A protein surface that mixes exposed backbone, charged side chains and small hydrophobic patches poses a chemical problem: a binder must cover the greasy parts while finding partners for the polar groups it takes out of water. Here that surface belongs to the head fiber protein from Porphyromonas, and the binder is a nanobody. Every structure and effect described is a prediction, and nothing rests on measured binding.

Target sequence: MMKITYNKDTAQGAKEIWREDTVRVDSGGYNLDTTGLTDGSTVDKGTPLVVDFEKRTAKVAKGADESKTNRLLYAGVKVESGATITAVNAADEVRAEIIPLSDAVVKALQANGRFLFLKNPASV

Starting nanobody: QVQLVESGGGLVQPGGSLRLSCAASGFTVRYYSMAWFRQAPGKEREGVSWLSSDGDTTTYVDSVKDRFTISRHNANNTVYLQMNMLKPEDTAIYYCAAAPPYVFIKDDDPDDYWGQGTQVTVSS

Structure prediction before any mutation:
Amino acid sequence: MMKITYNKDTAQGAKEIWREDTVRVDSGGYNLDTTGLTDGSTVDKGTPLVVDFEKRTAKVAKGADESKTNRLLYAGVKVESGATITAVNAADEVRAEIIPLSDAVVKALQANGRFLFLKNPASV
Amino acid sequence: QVQLVESGGGLVQPGGSLRLSCAASGFTVRYYSMAWFRQAPGKEREGVSWLSSDGDTTTYVDSVKDRFTISRHNANNTVYLQMNMLKPEDTAIYYCAAAPPYVFIKDDDPDDYWGQGTQVTVSS
């Protein structure tokens, strides 16, 4: 019957991609730069982001922008005018293979020093 | 070789229901953002429904909200669109689409996959 769920890191949000009780988010949100994104579509939890802290904007880190990743998306959002996002600035037990994150993104976040990646397992 | 194959279209009376299927091969739907688009005669193709790659976020265009449901069945690598309370204005060719994780991009993204389409006709 059971998965092992008795530890206290089962707080809201998907424990599977990071350890939720270690997650820190930036205060305040950022405006999502929807340029090039399909209106009405989704941006997934865990999406790598390039946040501009002065303009308070976030864009999805895709292609060449992956190496500039400085945040991860805390919760999925709809692409629409005025959309705002919450950015994760630190987390433990990040599971890059589940999200999934490219090597460029992982390298950028490791250089940040506040993201600890879980390189497990073994699994098949 | 990547393939998306839609099925389940047909002729139905107003108020009826159809379930569209999109069977994927050559990739795993679990790791892709999935969507349904439709194109009515003489109109531009429009997005209908989106499902985030983690499955936690679904969005719909307003005209089908509460009538259509997108879902994913990972065991058979298939995405569904359940269409209830169909109206004549839902008549269109319906396309399944897949994008690499996180987002759908507006322009012709070479990394996106598209099915051939299935016709849905709602007529008395």
């Amino acid at each position: 019957m059971m998965k092992i769920t008795y530890n206290k890191d089962t707080a809201q949000g998907a424990k599977e991609i990071w350890r939720e009780d270690t997650v820190r988010v930036d205060s305040g949100g950022y405006n999502l730069d929807t340029t090039g994104l399909t209106d009405g579509s989704t941006v997934d939890k865990g999406t790598p982001l390039v946040v501009d802290f002065e303009k308070r904007t976030a864009k999805v880190a895709k292609g060449a922008d992956e190496s500039k990743t400085n945040r991860l998306l805390y919760a999925g959002v709809k692409v629409e005018s005025g959309a705002t996002i919450t950015a994760v600035n630190a987390a433990d037990e990040v599971r890059a293979e589940i999200i999934p994150l490219s090597d460029a993104v992982v390298k950028a976040l490791q250089a940040n020093g506040r993201f600890l990646f879980l390189k497990n397992p073994a699994s098949v | 070789q990547v393939q998306l194959v839609e099925s389940g279209g047909g002729l139905v009376q107003p108020g009826g229901s159809l379930r569209l299927s999109c069977a994927a091969s050559g990739f795993t739907v679990r790791y892709y953002s999935m969507a349904w688009f439709r194109q009515a005669p003489g109109k531009e193709r429009e997005g209908v429904s989106w499902l985030s790659s983690d499955g936690d976020t679904t969005t719909y265009v307003d005209s089908v909200k509460d009538r259509f449901t997108i879902s994913r069945h990972n065991a058979n690598n298939t995405v569904y669109l359940q269409m209830n309370m169909l109206k004549p204005e839902d008549t269109a060719i319906y396309y399944c689409a897949a994008a690499p994780p996180y987002v759908f991009i507006k322009d012709d993204d070479p990394d996106d996959y598209w099915g051939q389409g299935t016709q849905v006709t709602v007529s008395s």

Numbering runs sequentially along each chain, without an antibody scheme. At the start, the binder's CDR2 loop lies against the target from T38 to D44, while CDR3 pairs its backbone with target G36, T38 and D44 and reaches over to K62. Each trial makes replacements in the baseline, the best design so far.

Q: Would I105T + K106R + D109G be expected to tighten or loosen the grip on the target?

A: Loosen it, by prediction. In the baseline, binder I105 rests against target K62, D109 forms a salt bridge with that lysine, and K106 lies along target G36 and L37. The variant has no reliable placement, so its contacts are unknown and no single replacement can be blamed. The baseline stays.

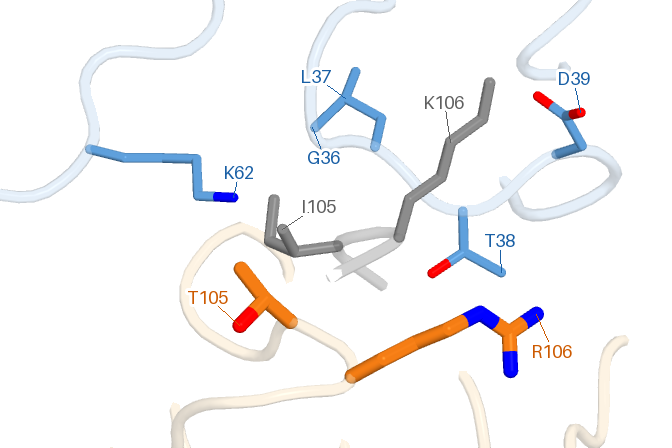
I105T + K106R near target G36, L37 and K62, with old side chains gray, new ones orange and target residues blue. Here and below, any dashes link polar atoms that lie close in one sampled model; some don't hold up in repeat predictions, and the text doesn't count them.

Q: May I ask whether T57K + T59V + P100Q is bad news for predicted binding?

A: Yes, it is bad news, and the variant finds no dependable position. Binder T57 normally touches target T42, T59 hydrogen-bonds to the backbone of target G40, and the binder's P100 grazes target K62. Valine lacks threonine's hydroxyl, which may account for part of the loss.

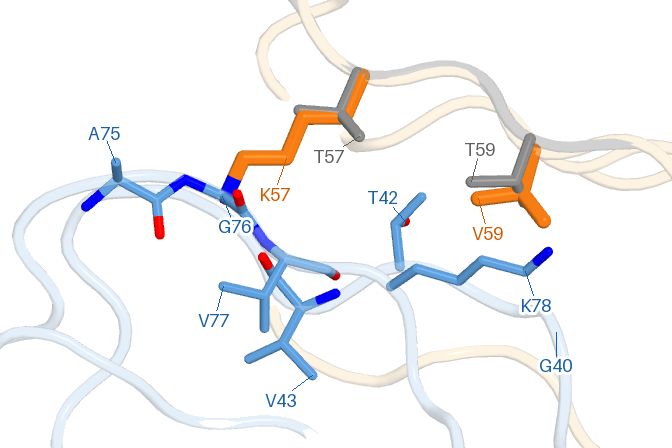
T59V + T57K, laid onto the earlier pose, near target G40, T42 and K78.

Q: Suppose I am deciding whether to order Y102N + F104W. Is it predicted to bind better or worse than the baseline?

A: Worse; predicted binding drops. Binder Y102 covers target T47, P48 and I99 and pairs its backbone with D44, while F104 bonds through its backbone to target T38. Changing both side chains might disturb that pairing, but the variant's placement is too uncertain to tell.

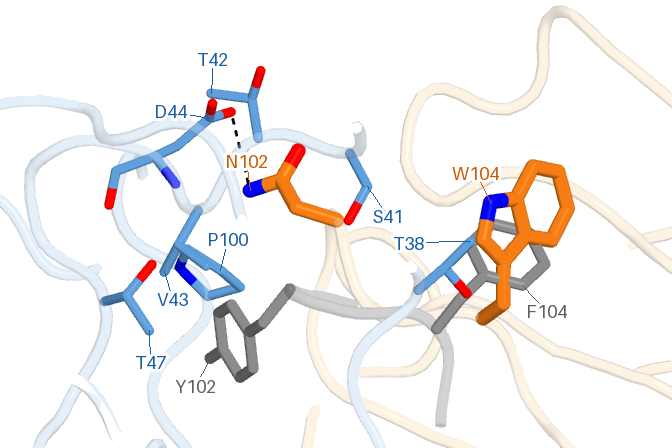
Y102N + F104W near target T38, D44 and T47.

Q: Is D54G + K106L predicted to strengthen or weaken binding?

A: Predicted to weaken it, with no trustworthy arrangement of the complex. Binder D54 only brushes target K45, whereas K106 pairs its backbone with target G36 and leans on L37. Both replacements remove a charge, and glycine may also loosen CDR2, but their effects cannot be separated.

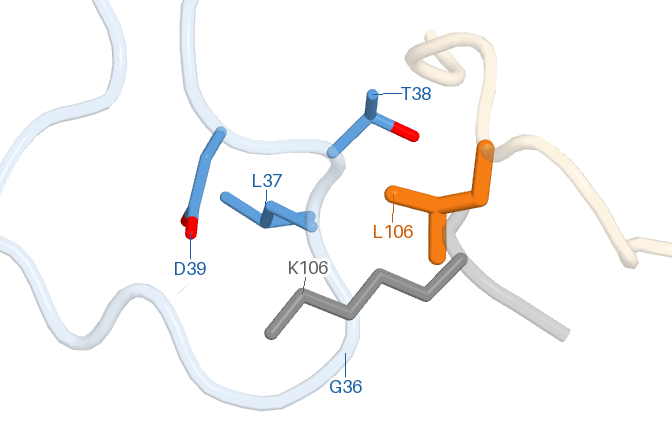
K106L, laid onto the earlier pose, beside target G36 and L37.

Q: What is the computed impact of W50Y + S52T + Y102T on binding strength?

A: Computed strength decreases. Binder W50 spreads over target T38, G40 and S41, S52 touches target T42, and Y102 covers the patch around target P48. Shrinking both aromatics may sacrifice useful surface, although the variant does not settle clearly enough to show it.

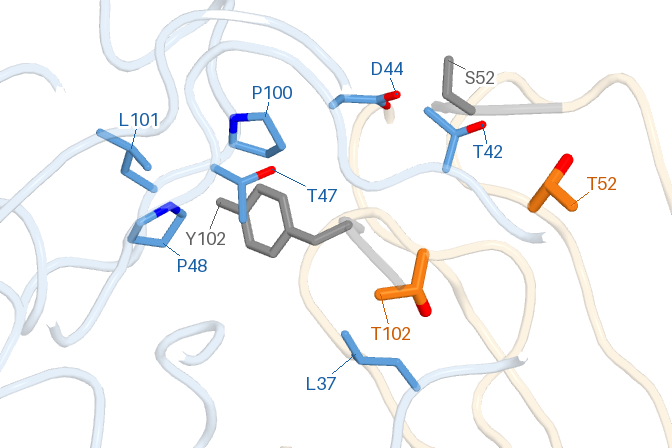
Y102T + S52T near target T42, D44 and P48.

Q: Would W50N + S52K tighten or loosen the modelled grip?

A: Loosen it, again without a credible placement. Asparagine cannot match the broad face that binder W50 offers target G40 and S41, and lysine puts a long, charged chain where a small serine meets target T42. Either could contribute. The starting design remains the baseline.

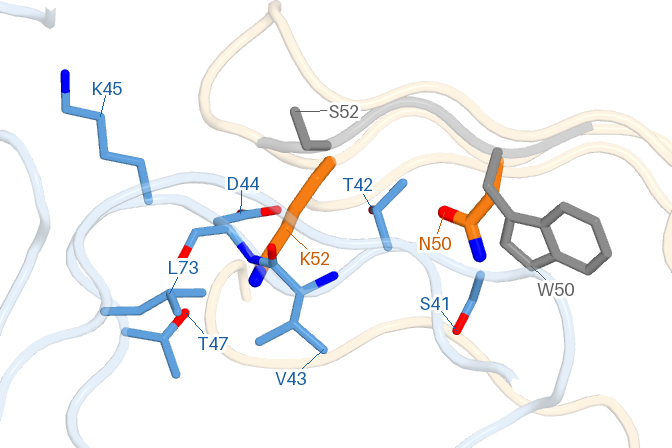
W50N + S52K, laid onto the earlier pose, near target S41, T42 and D44.

Q: If you don't mind my asking, is R30E + P100K + Y102G bad news for predicted binding?

A: No, it is good news, and this variant becomes the baseline. The binder shifts. Its position 30, previously without steady contact, now skims target G13, A14 and K15. Binder K100 bonds through its backbone to target K62 and touches the target's P100. G102 keeps the backbone pairing with target D44, while binder P101 takes over contact with T47 and P48 from the lost tyrosine. Glycine may let the loop settle differently, though the credit belongs to the set.

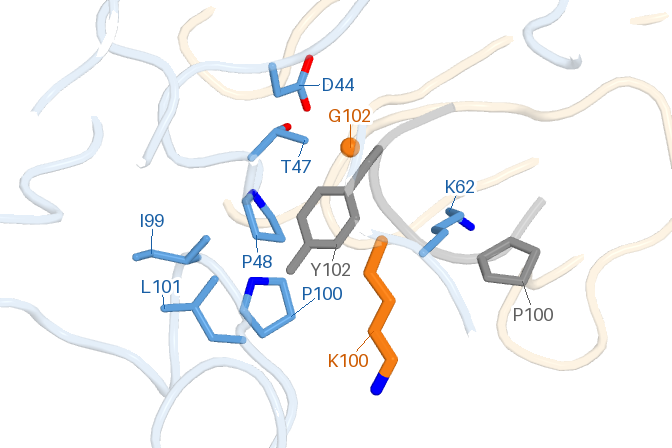
Y102G + P100K near target D44, P48, K62 and P100.

Q: Before I order S33L + I105T, is it expected to bind better or worse than the baseline?

A: Far better; predicted binding improves greatly, and both replacements carry forward. Binder S33 scarcely reaches target D44, but after another shift in pose, L33 bonds to it through the backbone and rests on target T42. T105 keeps its backbone bond to target T38 and gives up contact with K62, to which the backbone of binder V103 now bonds. I105T also appears in the first, losing trial, so that loss need not have been its doing.

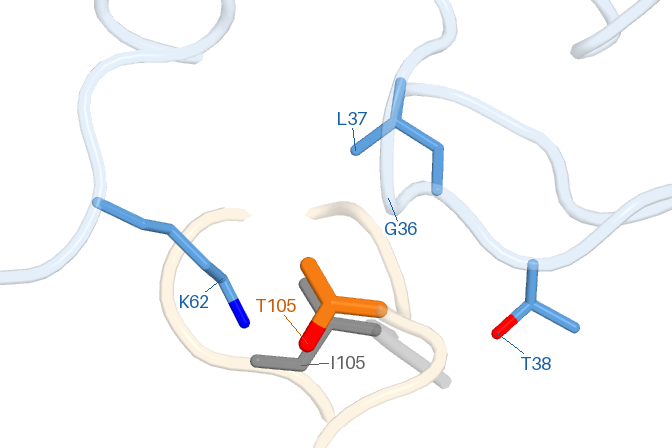
I105T near target L37, T38 and K62.

Q: Is D109G predicted to strengthen or weaken binding?

A: Predicted to strengthen it, so it joins the baseline. The salt bridge from binder D109 to target K62 disappears, and glycine hardly reaches the lysine. Binder P110 gains contact with target G63, and W50 with T38, while V103 loses L37 and T105 loses its bond to T38. An exposed salt bridge can be worth little in water, and a more flexible loop plausibly outweighs it here.

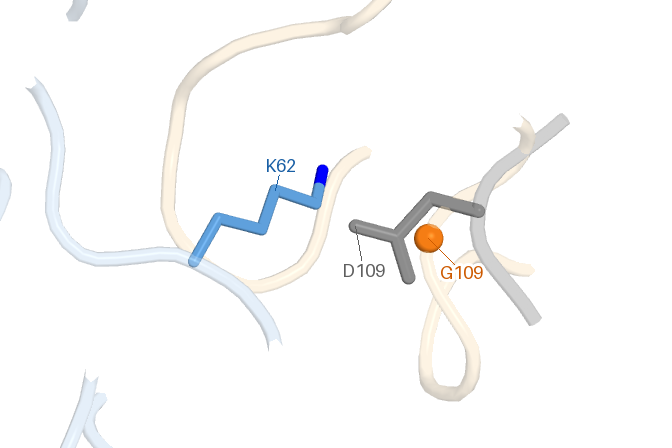
D109G beside target K62.

Q: What impact does K100M have on predicted binding strength?

A: Predicted strength decreases sharply. Methionine keeps lysine's contact with the target's P100 and adds L101, but binder Y31 and S53 lose their hydrogen bonds to target K15, and P110 leaves G63. Extra hydrophobic contact apparently cannot make up for this, although the contacts do not explain why the effect travels so far.

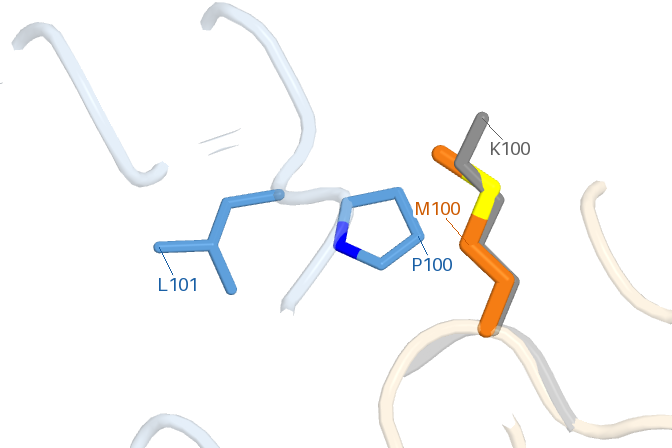
K100M beside target P100 and L101.

Q: Would S53H + F104N be expected to tighten or loosen the grip?

A: Loosen it greatly, in the prediction, leaving no well-defined complex. Binder S53 hydrogen-bonds to target K15 and D44, and F104 holds target T38 through its backbone. Histidine may be too bulky for the serine's niche, and asparagine may alter the shape of CDR3, but neither is tested alone.

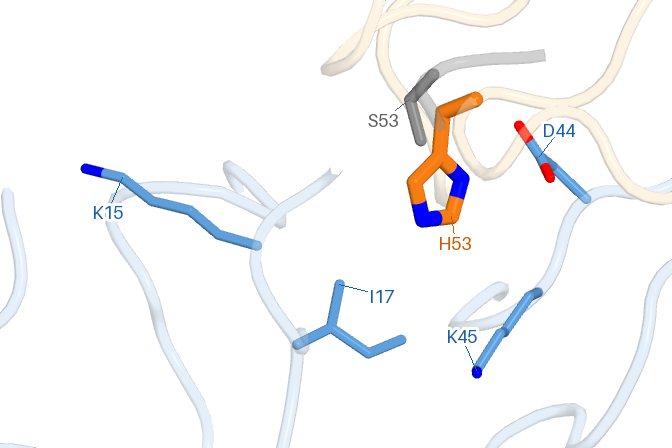
S53H near target K15, D44 and K45.

Q: May I ask whether L33F + T59I is bad news for modelled binding?

A: Yes, very bad news. The binder shifts, and its F33 lies against target T42 and D44 without leucine's backbone bond. I59 loses threonine's bond to target G40 and its contact with K78, meeting I4 and Y6 instead. A new salt bridge from binder E30 to target K15 does not rescue the design. The larger hydrophobic groups may push the binder out of register.

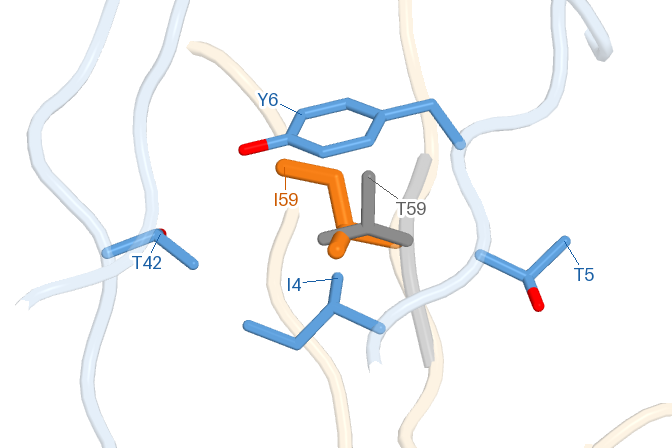
T59I near target I4, Y6 and T42, with the old binder laid onto the new pose.

Q: I am weighing an order for Y32A + L33I + T57E. Is it predicted to bind better or worse than the baseline?

A: Far worse; predicted binding falls steeply, and the placement becomes unreliable. Alanine removes the ring that binder Y32 lays on target P100. Isoleucine branches close to the backbone with which L33 bonds to target D44, and glutamate adds charge where T57 just grazes target T42. Any of these could be responsible.

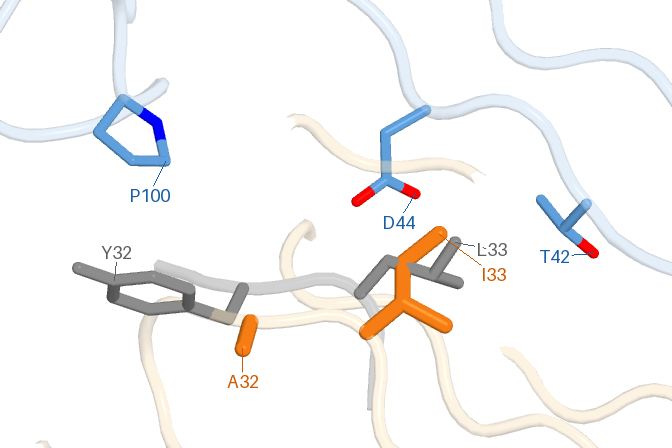
L33I + Y32A near target T42, D44 and P100.

Q: Is Y31L + P101Y predicted to strengthen or weaken binding?

A: Predicted to weaken it considerably. Binder L31 still touches target I98 but lacks the backbone bond to K15. Y101 meets target S102 instead of sitting against P48 and K62 as proline does. Its neighbors suffer too, with binder K100 leaving target P100 and G102 losing its bond to T47. Proline's compact ring may help shape this stretch of CDR3.

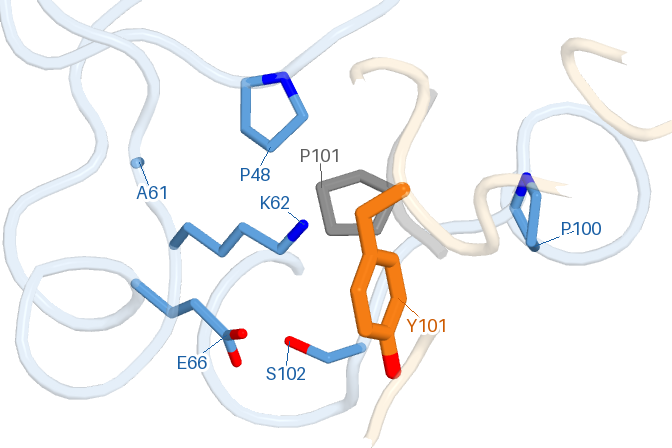
P101Y near target P48, K62 and S102.

Q: How does L33I + P110D affect computed binding strength?

A: Computed strength decreases by a wide margin. Binder I33 touches target D44 without the backbone bond, and D110 has no lasting contact where proline meets target G63. Binder Y32 and K100 also leave target P100. Both variants containing L33I fare badly, which casts suspicion on it without isolating it.

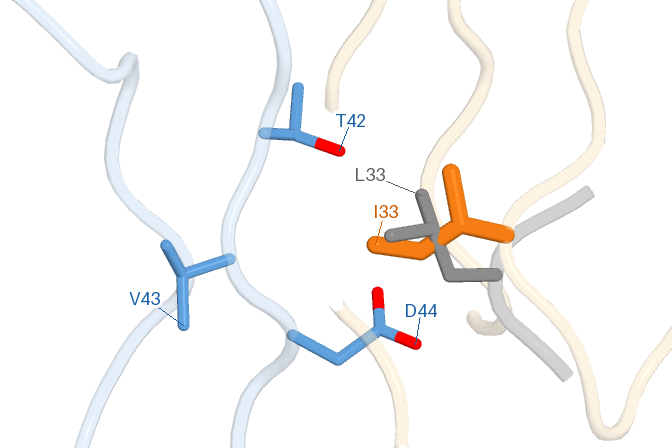
L33I beside target T42, V43 and D44.

Q: Would V103T tighten or loosen the predicted grip?

A: Loosen it a great deal. Binder T103 retains valine's contacts with target V43 and V60 and its backbone bond to K62, and even adds a hydrogen bond to the backbone of target T42. Elsewhere, binder W50 leaves T38 and P110 leaves G63. Since the two side chains are nearly the same shape, the likely cost is burying a hydroxyl among hydrophobic groups.

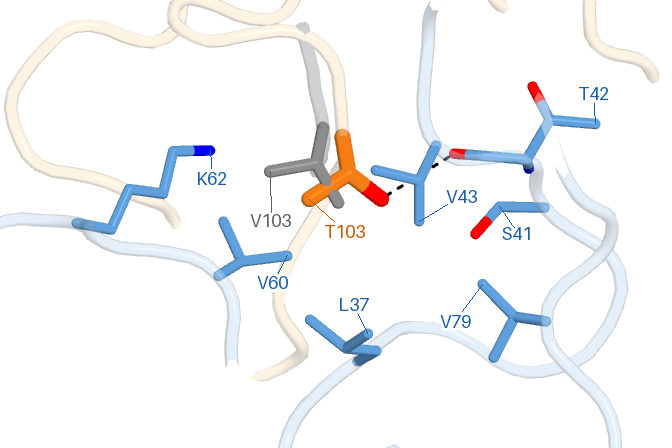
V103T near target T42, V43 and V60.

Q: Might I ask whether S53N is bad news for predicted binding?

A: Yes, it is bad news. Binder N53 keeps the backbone bond to target D44 but trades serine's side-chain bonds to K15 and D44 for bonds to the backbone of target K45 and I99. Binder G102 also loses its bond to T47. The short hydroxyl seems better suited to this charged pair than a longer amide, consistent with the earlier histidine variant.

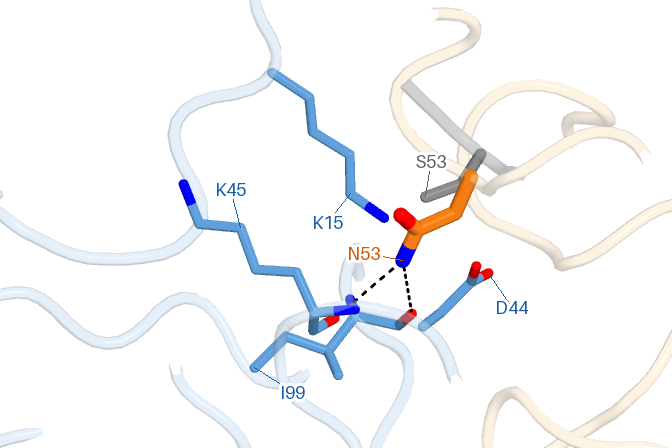
S53N among target K15, D44, K45 and I99.

Q: Say I am considering an order for P101F + V103I. Is it expected to bind better or worse than the baseline?

A: Far worse; predicted binding drops heavily. Binder F101 leaves target P48 and K62 for P100, L101 and S102. I103 adds target L37 to V43 and V60 but loses the backbone bond to K62. The pose shifts, breaking bonds from binder Y31 and S53 to K15 and from L33 to D44. The aromatic's displacement echoes P101Y, though isoleucine may share the blame.

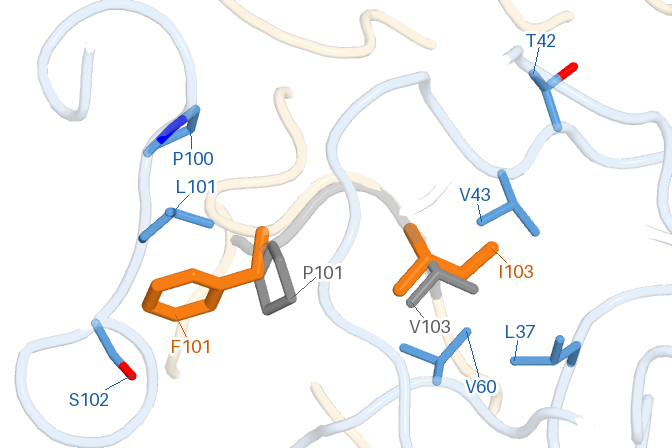
V103I + P101F near target V43, V60, P100 and S102.

The best design overall comes from the ninth trial and carries R30E + S33L + P100K + Y102G + I105T + D109G. It is predicted to bind far better than the start, with a confidently modelled interface.

Final nanobody: QVQLVESGGGLVQPGGSLRLSCAASGFTVEYYLMAWFRQAPGKEREGVSWLSSDGDTTTYVDSVKDRFTISRHNANNTVYLQMNMLKPEDTAIYYCAAAKPGVFTKDDGPDDYWGQGTQVTVSS

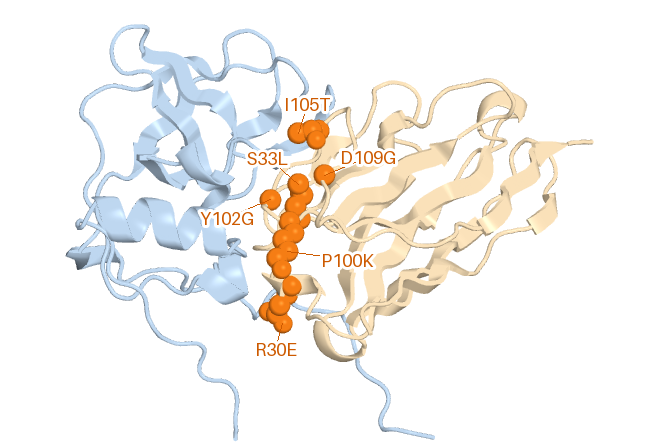
The final complex, with the target pale blue, the binder pale orange and side chains that differ from the start as orange spheres.

For this target, the predictions favor a binder that meets the exposed backbone closely. Binder G102, F104 and K106 pair with the backbone of target D44, T38 and G36, while the backbones of binder Y31, L33 and V103 bond to target K15, D44 and K62. Replacements made singly give the clearest preferences: hydrophobic valine at binder position 103 against target V43 and V60, small serine at 53 between target K15 and D44, lysine over methionine at 100, and glycine over aspartate at 109. Target K62 still has a salt-bridge partner in binder D112.

Grouped replacements give weaker support for leucine at 33, glycine at 102, prolines at 101 and 110, tyrosines at 31 and 32, tryptophan at 50 and threonine at 59. The predictions discourage a polar group at 103, more bulk at 53 and, less certainly, aromatics at 101 or a different hydrophobic shape at 33. They also discourage gaining a new contact at the expense of the established hydrogen bonds to target K15 and D44.